The target was the bacterial ribonuclease VapC.

Target sequence: MNVVDSSGWIEFFRAGPNGPIFKAVIDDRHRLLVPTLSLFEVCRVLSRKVPDAVVARCLDVMRLGRVVDLTDARAVAAAHVAREHNLAMADAVMLSIAREFNATLWTQDADYAGLAGVRYFPKPSPG

Starting minibinder sequence: SEDEENLRILLAASARHVEEYERTREDTPSLKAQRRAFIRFLKEHLKRTKDGEKRARIRKYIALLEEIEAEVSQ

This is the structural model for those sequences.
């Protein structure tokens, strides 16, 4: 099972240098988990960049995976992860859900670097 | 640039629309609205794009999207 955080989704949608890495994970739809908070974050970021019709299409692509709700139990579990690793709320939610499903978390966010169960791909320099 | 990144996002979304239509042959009011918006925004980008290779890619997807629009409007 795999979780892609918002940084990986944005890289995929903008066809960035690491896009092929995240595309491979995203195309494996049967193993793809999509936390509802990732929908929020991607929507917020893309809405500043492209028209609503394009954002809607991107969200439709995300929904091809298994959408995972932030339930009451998951919210509490995420709070423990946030404290354990000194993570911001959104980062802790992603990691906590990945851990619940024994999933790999795929990311470009350095806040996750070195954590168990995380595949971190730093953003390449322009050029 | 920011405009160049926005064009890449738009081109990628257009490509996915074409690929999915070719796979499913399905169309909905939501998909139609998205396709028409993509055509409009691609035409707007074309007006301000100078690079020949980018212009060719924009024209390609306008043509593919317009072909789908013509087919589903029967």
């Amino acid at each position: 099972m795999n979780v892609v955080d918002s940084s990986g989704w944005i890289e995929f949608f903008r066809a960035g240098p690491n896009g092929p890495i995240f595309k491979a994970v995203i195309d494996d739809r049967h193993r793809l988990l999509v936390p509802t908070l990732s929908l929020f974050e991607v929507c917020r970021v893309l809405s500043r960049k492209v028209p609503d019709a394009v954002v809607a299409r991107c969200l439709d692509v995300m929904r091809l995976g298994r959408v995972v709700d932030l339930t009451d139990a998951r919210a509490v579990a995420a709070a423990h992860v946030a404290r354990e690793h000194n993570l911001a709320m959104a980062d802790a939610v992603m990691l906590s859900i990945a851990r619940e499903f024994n999933a790999t978390l795929w990311t470009q966010d350095a806040d996750y670097a070195g954590l168990a169960g995380v595949r971190y791909f730093p953003k390449p320099s322009p050029g | 640039s920011e405009d160049e990144e926005n064009l890449r996002i738009l081109l990628a979304a257009s490509a996915r629309h074409v690929e999915e239509y070719e796979r499913t042959r399905e169309d909905t009011p939501s998909l139609k609205a998205q396709r028409r918006a993509f055509i409009r925004f691609l035409k707007e980008h074309l007006k301000r794009t100078k690079d020949g290779e980018k212009r060719a890619r924009i024209r390609k997807y306008i043509a593919l999207l317009e072909e789908i629009e013509a087919e589903v409007s029967q």

The structures and binding effects described here may be plausible, but all were computed and none was measured.

## Step 1: p.Glu5Gln/p.Ala37Gln

In the binder's first helix, Glu5 formed salt bridges with target Arg14 and Lys49; in its second, Ala37 grazed target Ala53. Changing both to glutamine was predicted to destabilize the complex severely. No reliable binding geometry emerged. Losing the negative charge was a plausible cause, though the two substitutions were not separated.

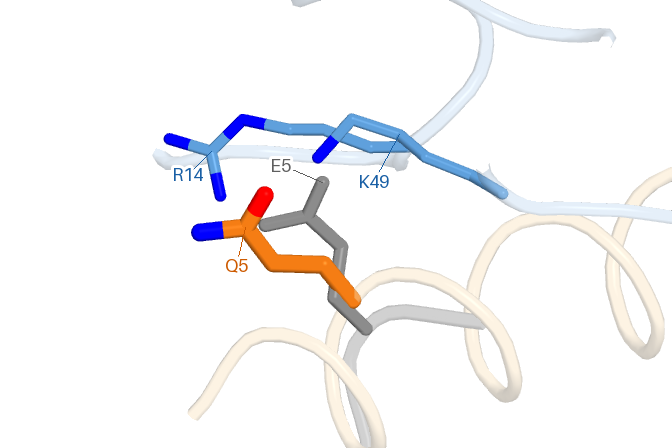
Close-up of p.Glu5Gln, with the old side chain gray, the new one orange, and target Arg14 and Lys49 blue. Here and below, any dashes link polar atoms that lie close in one sampled model; a bond that most other predictions lack is treated as absent in the text.

## Step 2: p.Phe41Arg

Binder Phe41, in helix 2, rested against target Pro51. The arginine variant ranked far lower than the start and could not be placed with confidence. A charged group was probably a poor partner for the nonpolar proline ring.

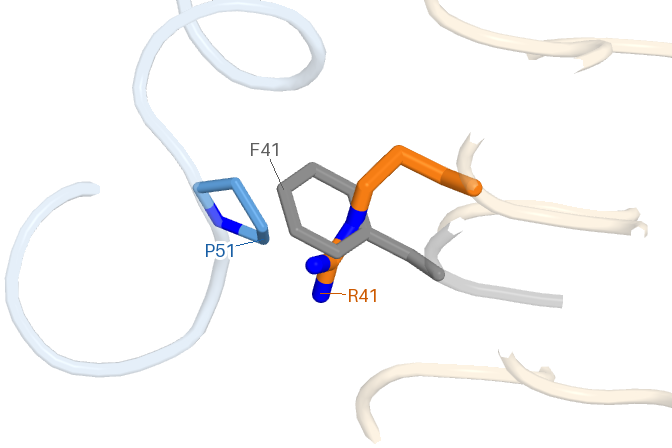
The p.Phe41Arg substitution beside target Pro51.

## Step 3: p.Glu5Trp

This substitution replaced only Glu5, the partner of target Arg14 and Lys49. It was predicted to be deleterious. The binding mode was uncertain, but tryptophan cannot form salt bridges, which suggested that the acid mattered beside these basic residues.

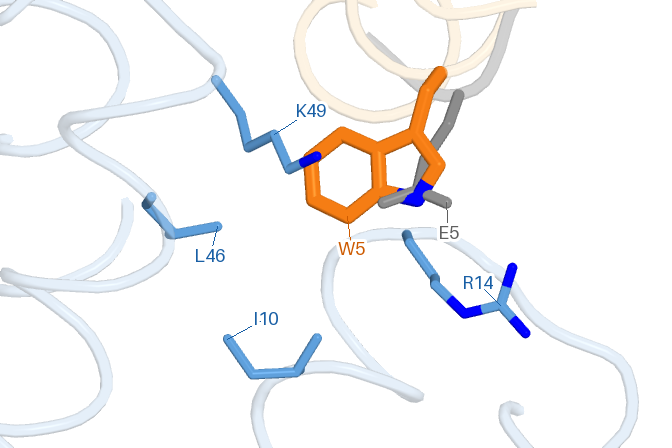
The p.Glu5Trp substitution with target Ile10, Arg14, Leu46 and Lys49.

## Step 4: p.Arg8Glu/p.Phe38Tyr

Binder Arg8 hydrogen-bonded to the backbone of target Arg14 despite their like charges, while Phe38 in helix 2 lay against target Ala53, Val54 and Arg57. The variant ranked lower, leaving the start as the current lead. Without a dependable structure, neither the charge reversal nor the added hydroxyl could be singled out.

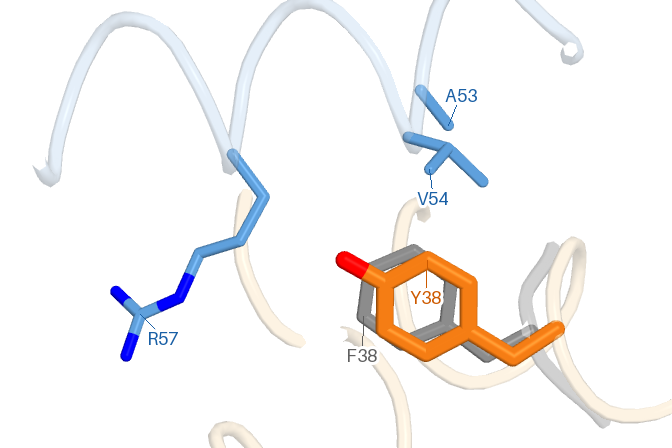
The p.Phe38Tyr substitution with target Ala53, Val54 and Arg57.

## Step 5: p.Arg16Leu

Binder Arg16, in helix 1, contacted target Phe12 and had a backbone hydrogen bond with target Arg57. Leucine was predicted to stabilize the complex greatly, and this variant became the current lead.

Leu16 nestled against target Phe12, Phe13 and Val61. Binder Ala13 also gained contact with target Arg57, and binder Phe41 with target Val54. The hydrophobic patch probably suited leucine because it could be covered without the cost of stripping water from a charge.

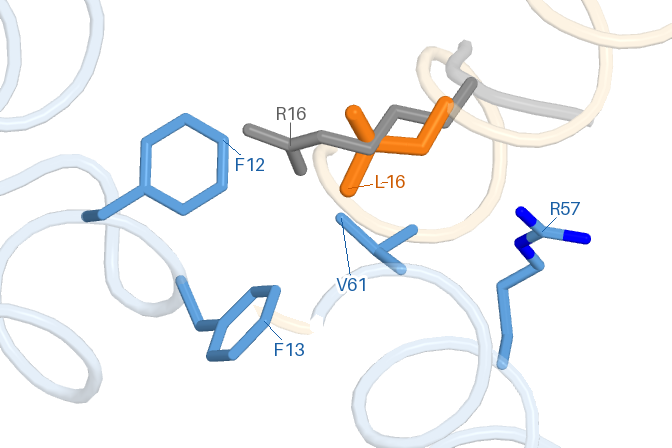
The p.Arg16Leu substitution among target Phe12, Phe13, Arg57 and Val61.

## Step 6: p.Ala13Arg

In the current lead, Ala13 sat against target Arg57. Arginine here was predicted to be strongly deleterious. No trustworthy arrangement was obtained, but crowding and repulsion between the two arginines were both reasonable suspects.

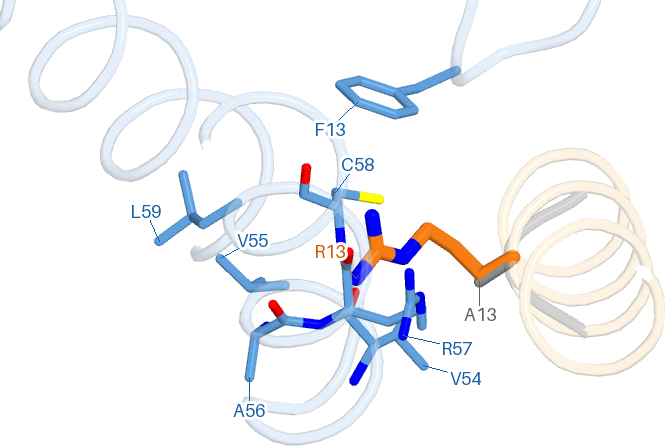
The p.Ala13Arg variant laid onto the earlier design's pose, with target residues including Phe13, Val54, Arg57 and Cys58.

## Step 7: p.Arg8Met/p.Ala13Met

Methionines replaced Arg8, which bonded to the target's Arg14 backbone, and Ala13, which touched target Arg57. The pair ranked far below the current lead.

Met8 hardly reached target Arg14. Met13 contacted target Phe13, Arg57 and Cys58, but binder Leu16 lost target Phe13 and binder Phe38 lost target Ala53. Bulk at position 13 may have displaced its neighbors, although the missing hydrogen bond could also have contributed.

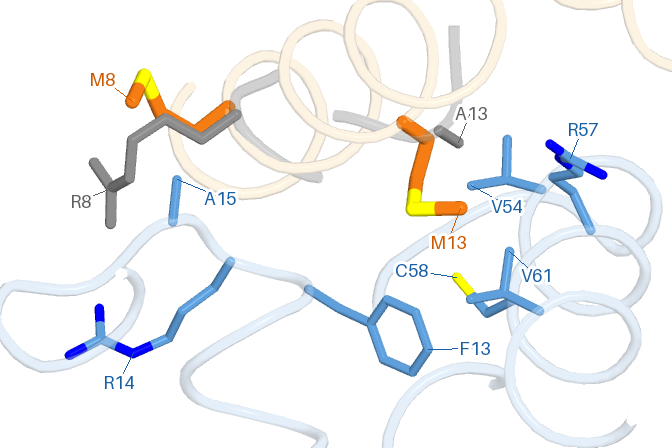
The p.Arg8Met/p.Ala13Met pair with target residues including Phe13, Arg14, Arg57 and Cys58.

## Step 8: p.Ile9Trp

Binder Ile9, in helix 1, fitted against target Arg14, Lys49 and Val50. Tryptophan was predicted to destabilize the complex substantially. Its ring reached target Phe13 and Leu46, but binder Glu5 lost its salt bridge to target Arg14, and binder Asn6 lost its hold on target Lys49. The extra packing apparently came at the expense of nearby polar interactions.

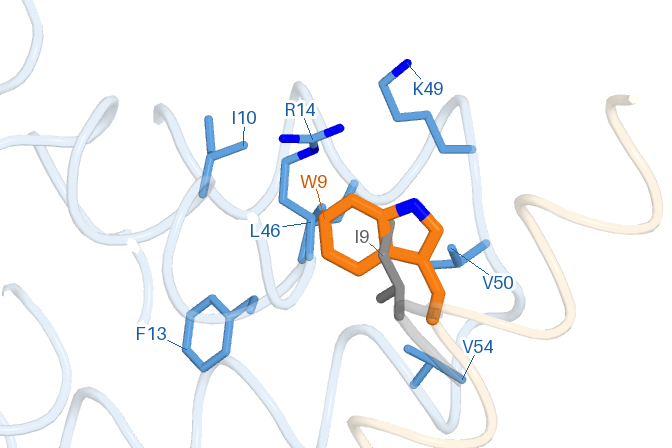
The p.Ile9Trp substitution with target residues including Phe13, Arg14, Leu46, Lys49 and Val50.

## Step 9: p.Arg23Gln

Binder Arg23, late in helix 1, lay near the like charge of target Arg29. The glutamine variant ranked far lower. Gln23 only brushed that arginine, and binder Glu20 gained a salt bridge to target Arg57. These contacts did not explain the result.

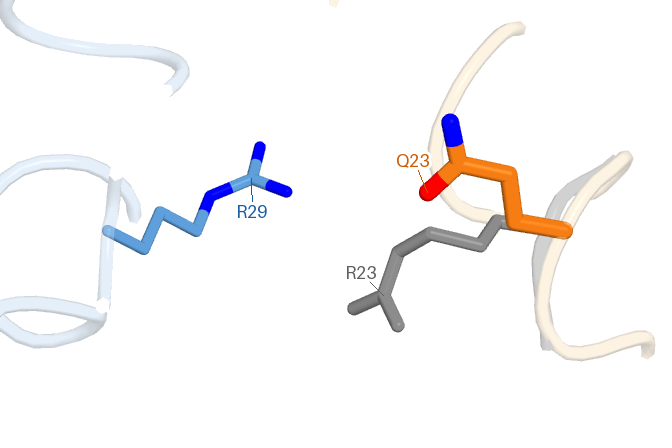
The p.Arg23Gln substitution near target Arg29.

## Step 10: p.Asn6Ala

Binder Asn6, in helix 1, leaned on target Lys49 and hydrogen-bonded to its backbone. Alanine was predicted to be beneficial and joined Leu16 in the current lead. Ala6 made only faint contact with target Lys49 and Val50, so the gain may have come from alanine's stronger preference for helices.

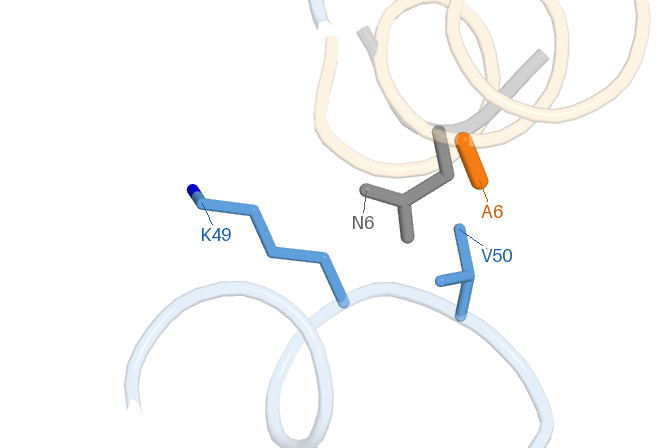
The p.Asn6Ala substitution beside target Lys49 and Val50.

## Step 11: p.Leu10Trp

Binder Leu10, in helix 1, just skimmed target Val54. Tryptophan was predicted to be highly deleterious. It pressed against target Pro51 and Val54, while binder Phe41 lost both and binder Phe38 lost target Ala53. The ring seemed to compete for a surface that helix 2 already covered.

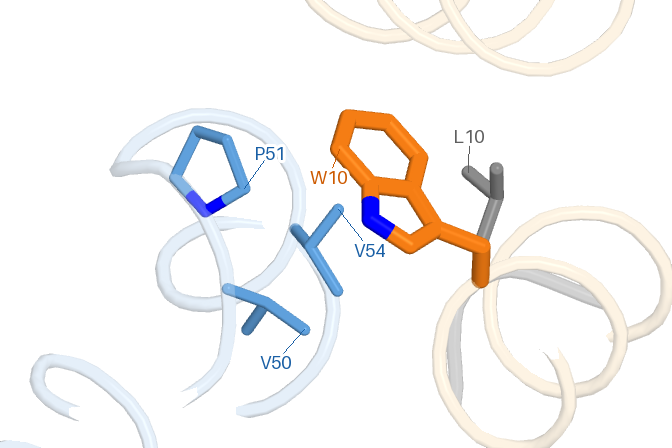
The p.Leu10Trp substitution with target Val50, Pro51 and Val54.

## Step 12: p.Phe41Val/p.Arg57Lys

Binder Phe41 touched target Pro51 and Val54, whereas the binder's own Arg57, in helix 3, had no persistent target contact. This combination ranked lower. Val41 retained only Pro51, and Lys57 stayed unengaged. Valine's short reach or weak helix preference might have been responsible, but it was not tested alone.

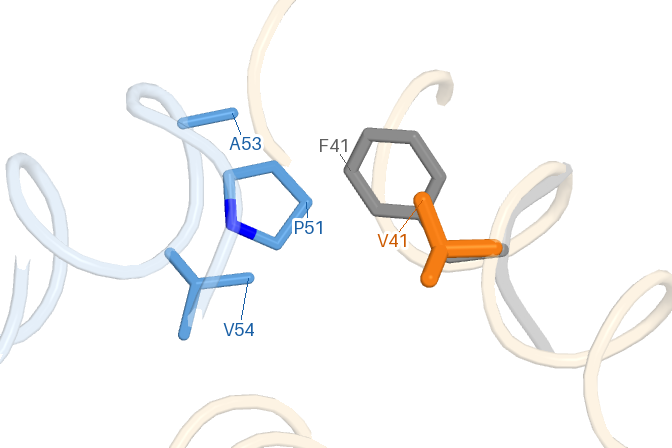
The p.Phe41Val substitution with target Pro51, Ala53 and Val54.

## Step 13: p.Ala6Ile/p.Arg8Glu

Binder Ala6 lightly touched target Lys49 and Val50, and binder Arg8 bonded to the target's Arg14 backbone. Together, the substitutions were predicted to destabilize the complex sharply.

Ile6 settled against target Lys49 as binder Ile9 lost it, and Glu8 made only glancing contacts. An opposite charge near target Arg14 yielded no salt bridge, and either the lost hydrogen bond or the altered packing could have been costly.

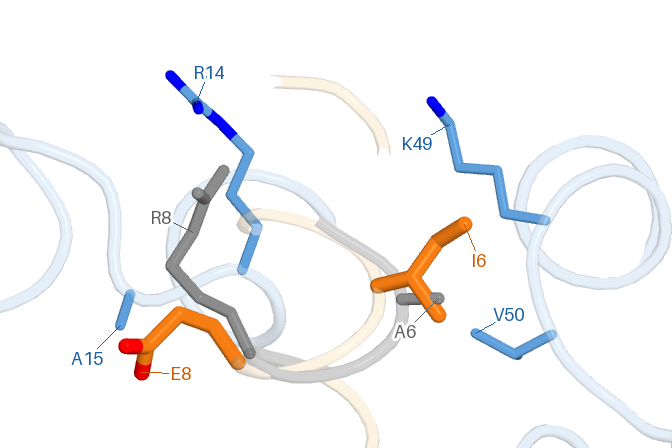
The p.Ala6Ile/p.Arg8Glu pair with target Arg14, Ala15, Lys49 and Val50.

## Step 14: p.Ile9Trp

This substitution recurred with Ala6 in place and binder Ile9 still against target Arg14, Lys49 and Val50. It again ranked far lower. Trp9 added target Ile10, Phe13 and Leu46 but gave up Lys49, and binder Glu5 once more lost its salt bridge to target Arg14. The repeat suggested that disturbing Asn6 had not been the whole problem in step 8.

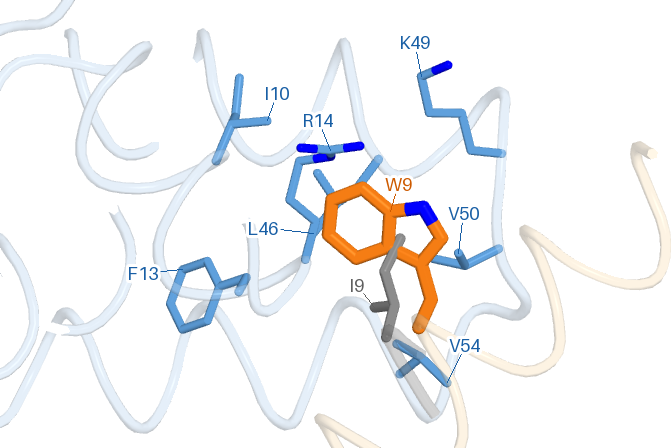
The p.Ile9Trp substitution with target residues including Ile10, Phe13, Arg14, Leu46 and Val50.

## Step 15: p.Glu5Tyr/p.Phe41Trp

Binder Glu5 paired with target Arg14 and Lys49, and binder Phe41 covered target Pro51 and Val54. The double substitution was predicted to be strongly deleterious.

Tyr5 touched both basic residues without salt bridges, and Trp41 kept only Pro51. Binder Glu2 picked up a bridge to target Lys49. Losing the acid at position 5 was a likely contributor, consistent with steps 1 and 3, though Trp41 may have shared the blame.

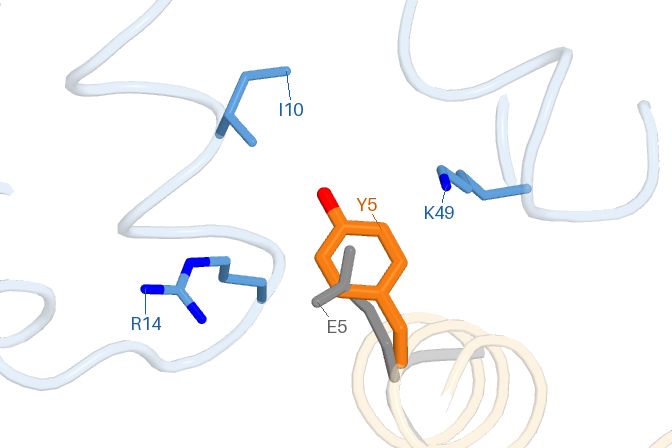
The p.Glu5Tyr substitution with target Ile10, Arg14 and Lys49.

## Step 16: p.Ala13Gln

Binder Ala13 offered just a methyl group to target Arg57. With glutamine there, the design ranked far lower. Gln13 hydrogen-bonded to the target's Phe13 backbone and touched its Cys58, but binder Leu16 lost target Phe12 and Phe13, and binder Glu5 lost its bridge to target Lys49. As with arginine and methionine, the site appeared too tight for a long side chain.

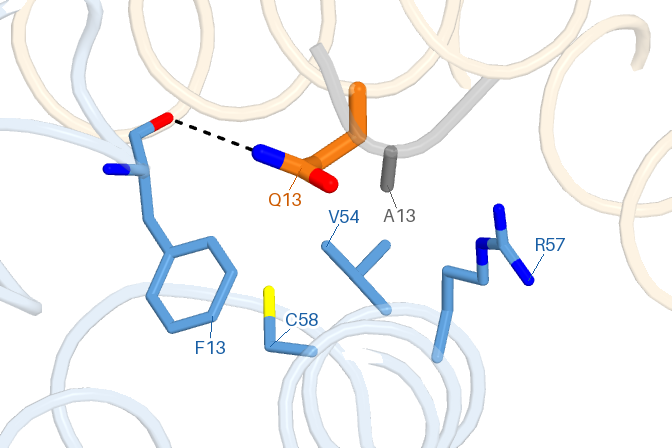
The p.Ala13Gln substitution among target Phe13, Val54, Arg57 and Cys58.

## Step 17: p.Gln34Gly

Binder Gln34, in helix 2, lay along target Arg57 and hydrogen-bonded to target Asp60. Glycine was predicted to be roughly neutral and was not kept. The hydrogen bond and some packing elsewhere disappeared, while binder Leu31 came against target Arg57, perhaps compensating.

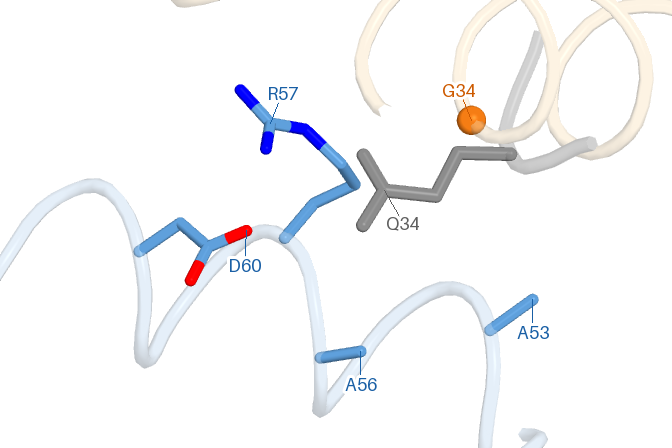
The p.Gln34Gly substitution with target Ala53, Ala56, Arg57 and Asp60.

## Step 18: p.His17Trp/p.Phe41Leu

Binder His17, in helix 1, scarcely reached target Arg57, while binder Phe41 contacted target Pro51 and Val54. The pair was predicted to stabilize the complex, and both substitutions entered the current lead.

Trp17 now rested on target Arg57, and Leu41 retained target Pro51. An indole ring is a good partner for arginine and may have supplied the gain, but neither substitution was tested alone.

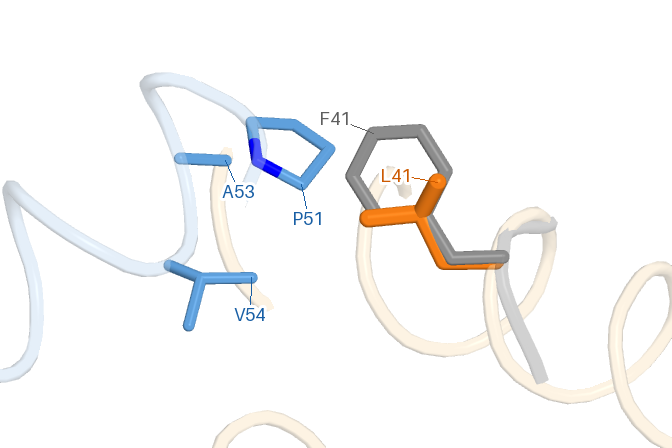
The p.Phe41Leu substitution with target Pro51, Ala53 and Val54.

## Step 19: p.Glu20Trp

Binder Glu20, in helix 1, formed a salt bridge with target Arg29. The tryptophan variant ranked about level with the current lead, which stayed unchanged. Trp20 lay against target Arg57 and Leu64, so new packing may have balanced the lost charge pair.

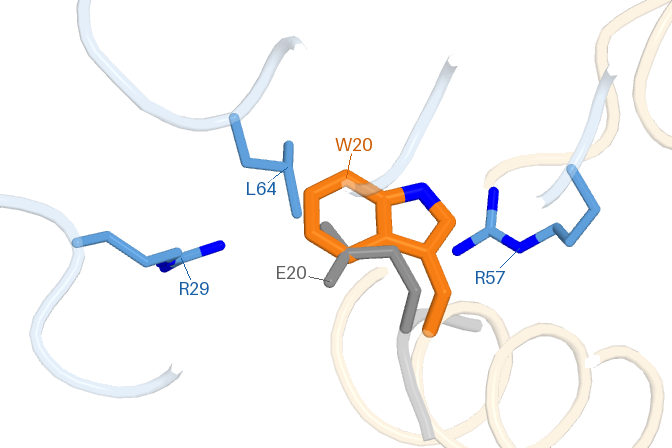
The p.Glu20Trp substitution with target Arg29, Arg57 and Leu64.

## The best design and what the predictions favored

The best design carried p.Asn6Ala/p.Arg16Leu/p.His17Trp/p.Phe41Leu and ranked far higher than the start.

Final sequence: SEDEEALRILLAASALWVEEYERTREDTPSLKAQRRAFIRLLKEHLKRTKDGEKRARIRKYIALLEEIEAEVSQ

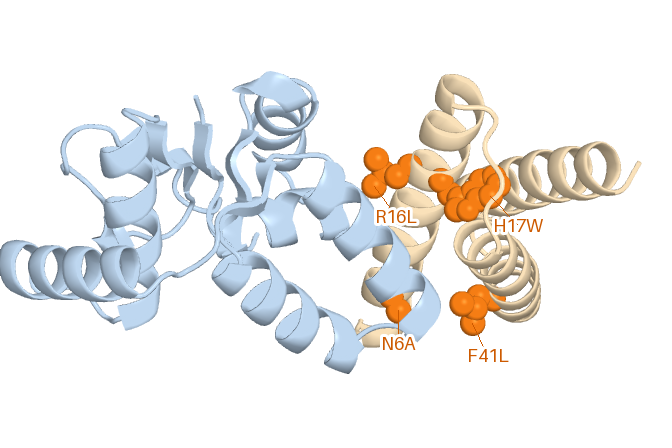
The whole final complex, with the target pale blue, the binder pale orange and side chains that differ from the start as orange spheres.

The predictions favored a hydrophobic side chain at binder position 16, where leucine covered target Phe12, Phe13 and Val61. Nearby, they preferred a small Ala13, alanine at position 6, and the moderately sized Ile9 and Leu10. They also favored keeping acidic Glu5 beside target Arg14 and Lys49. Binder Arg8 appeared useful for its hydrogen bond, though it was only changed in pairs, and Arg23 was preferred over glutamine for unclear reasons.

On helix 2, nonpolar Phe38 and Leu41 covered the target surface around Pro51, Ala53 and Val54, with Leu41 favored in combination with Trp17 against target Arg57. Binder positions 20 and 34 each tolerated the one replacement tried.

The predictions argued against arginine at binder positions 13, 16 or 41, removing the acid at 5, long side chains at 13, and tryptophan at 9 or 10. Larger residues at 9, 10 and 13 often made new contacts while their neighbors lost existing ones, and those designs ranked far lower.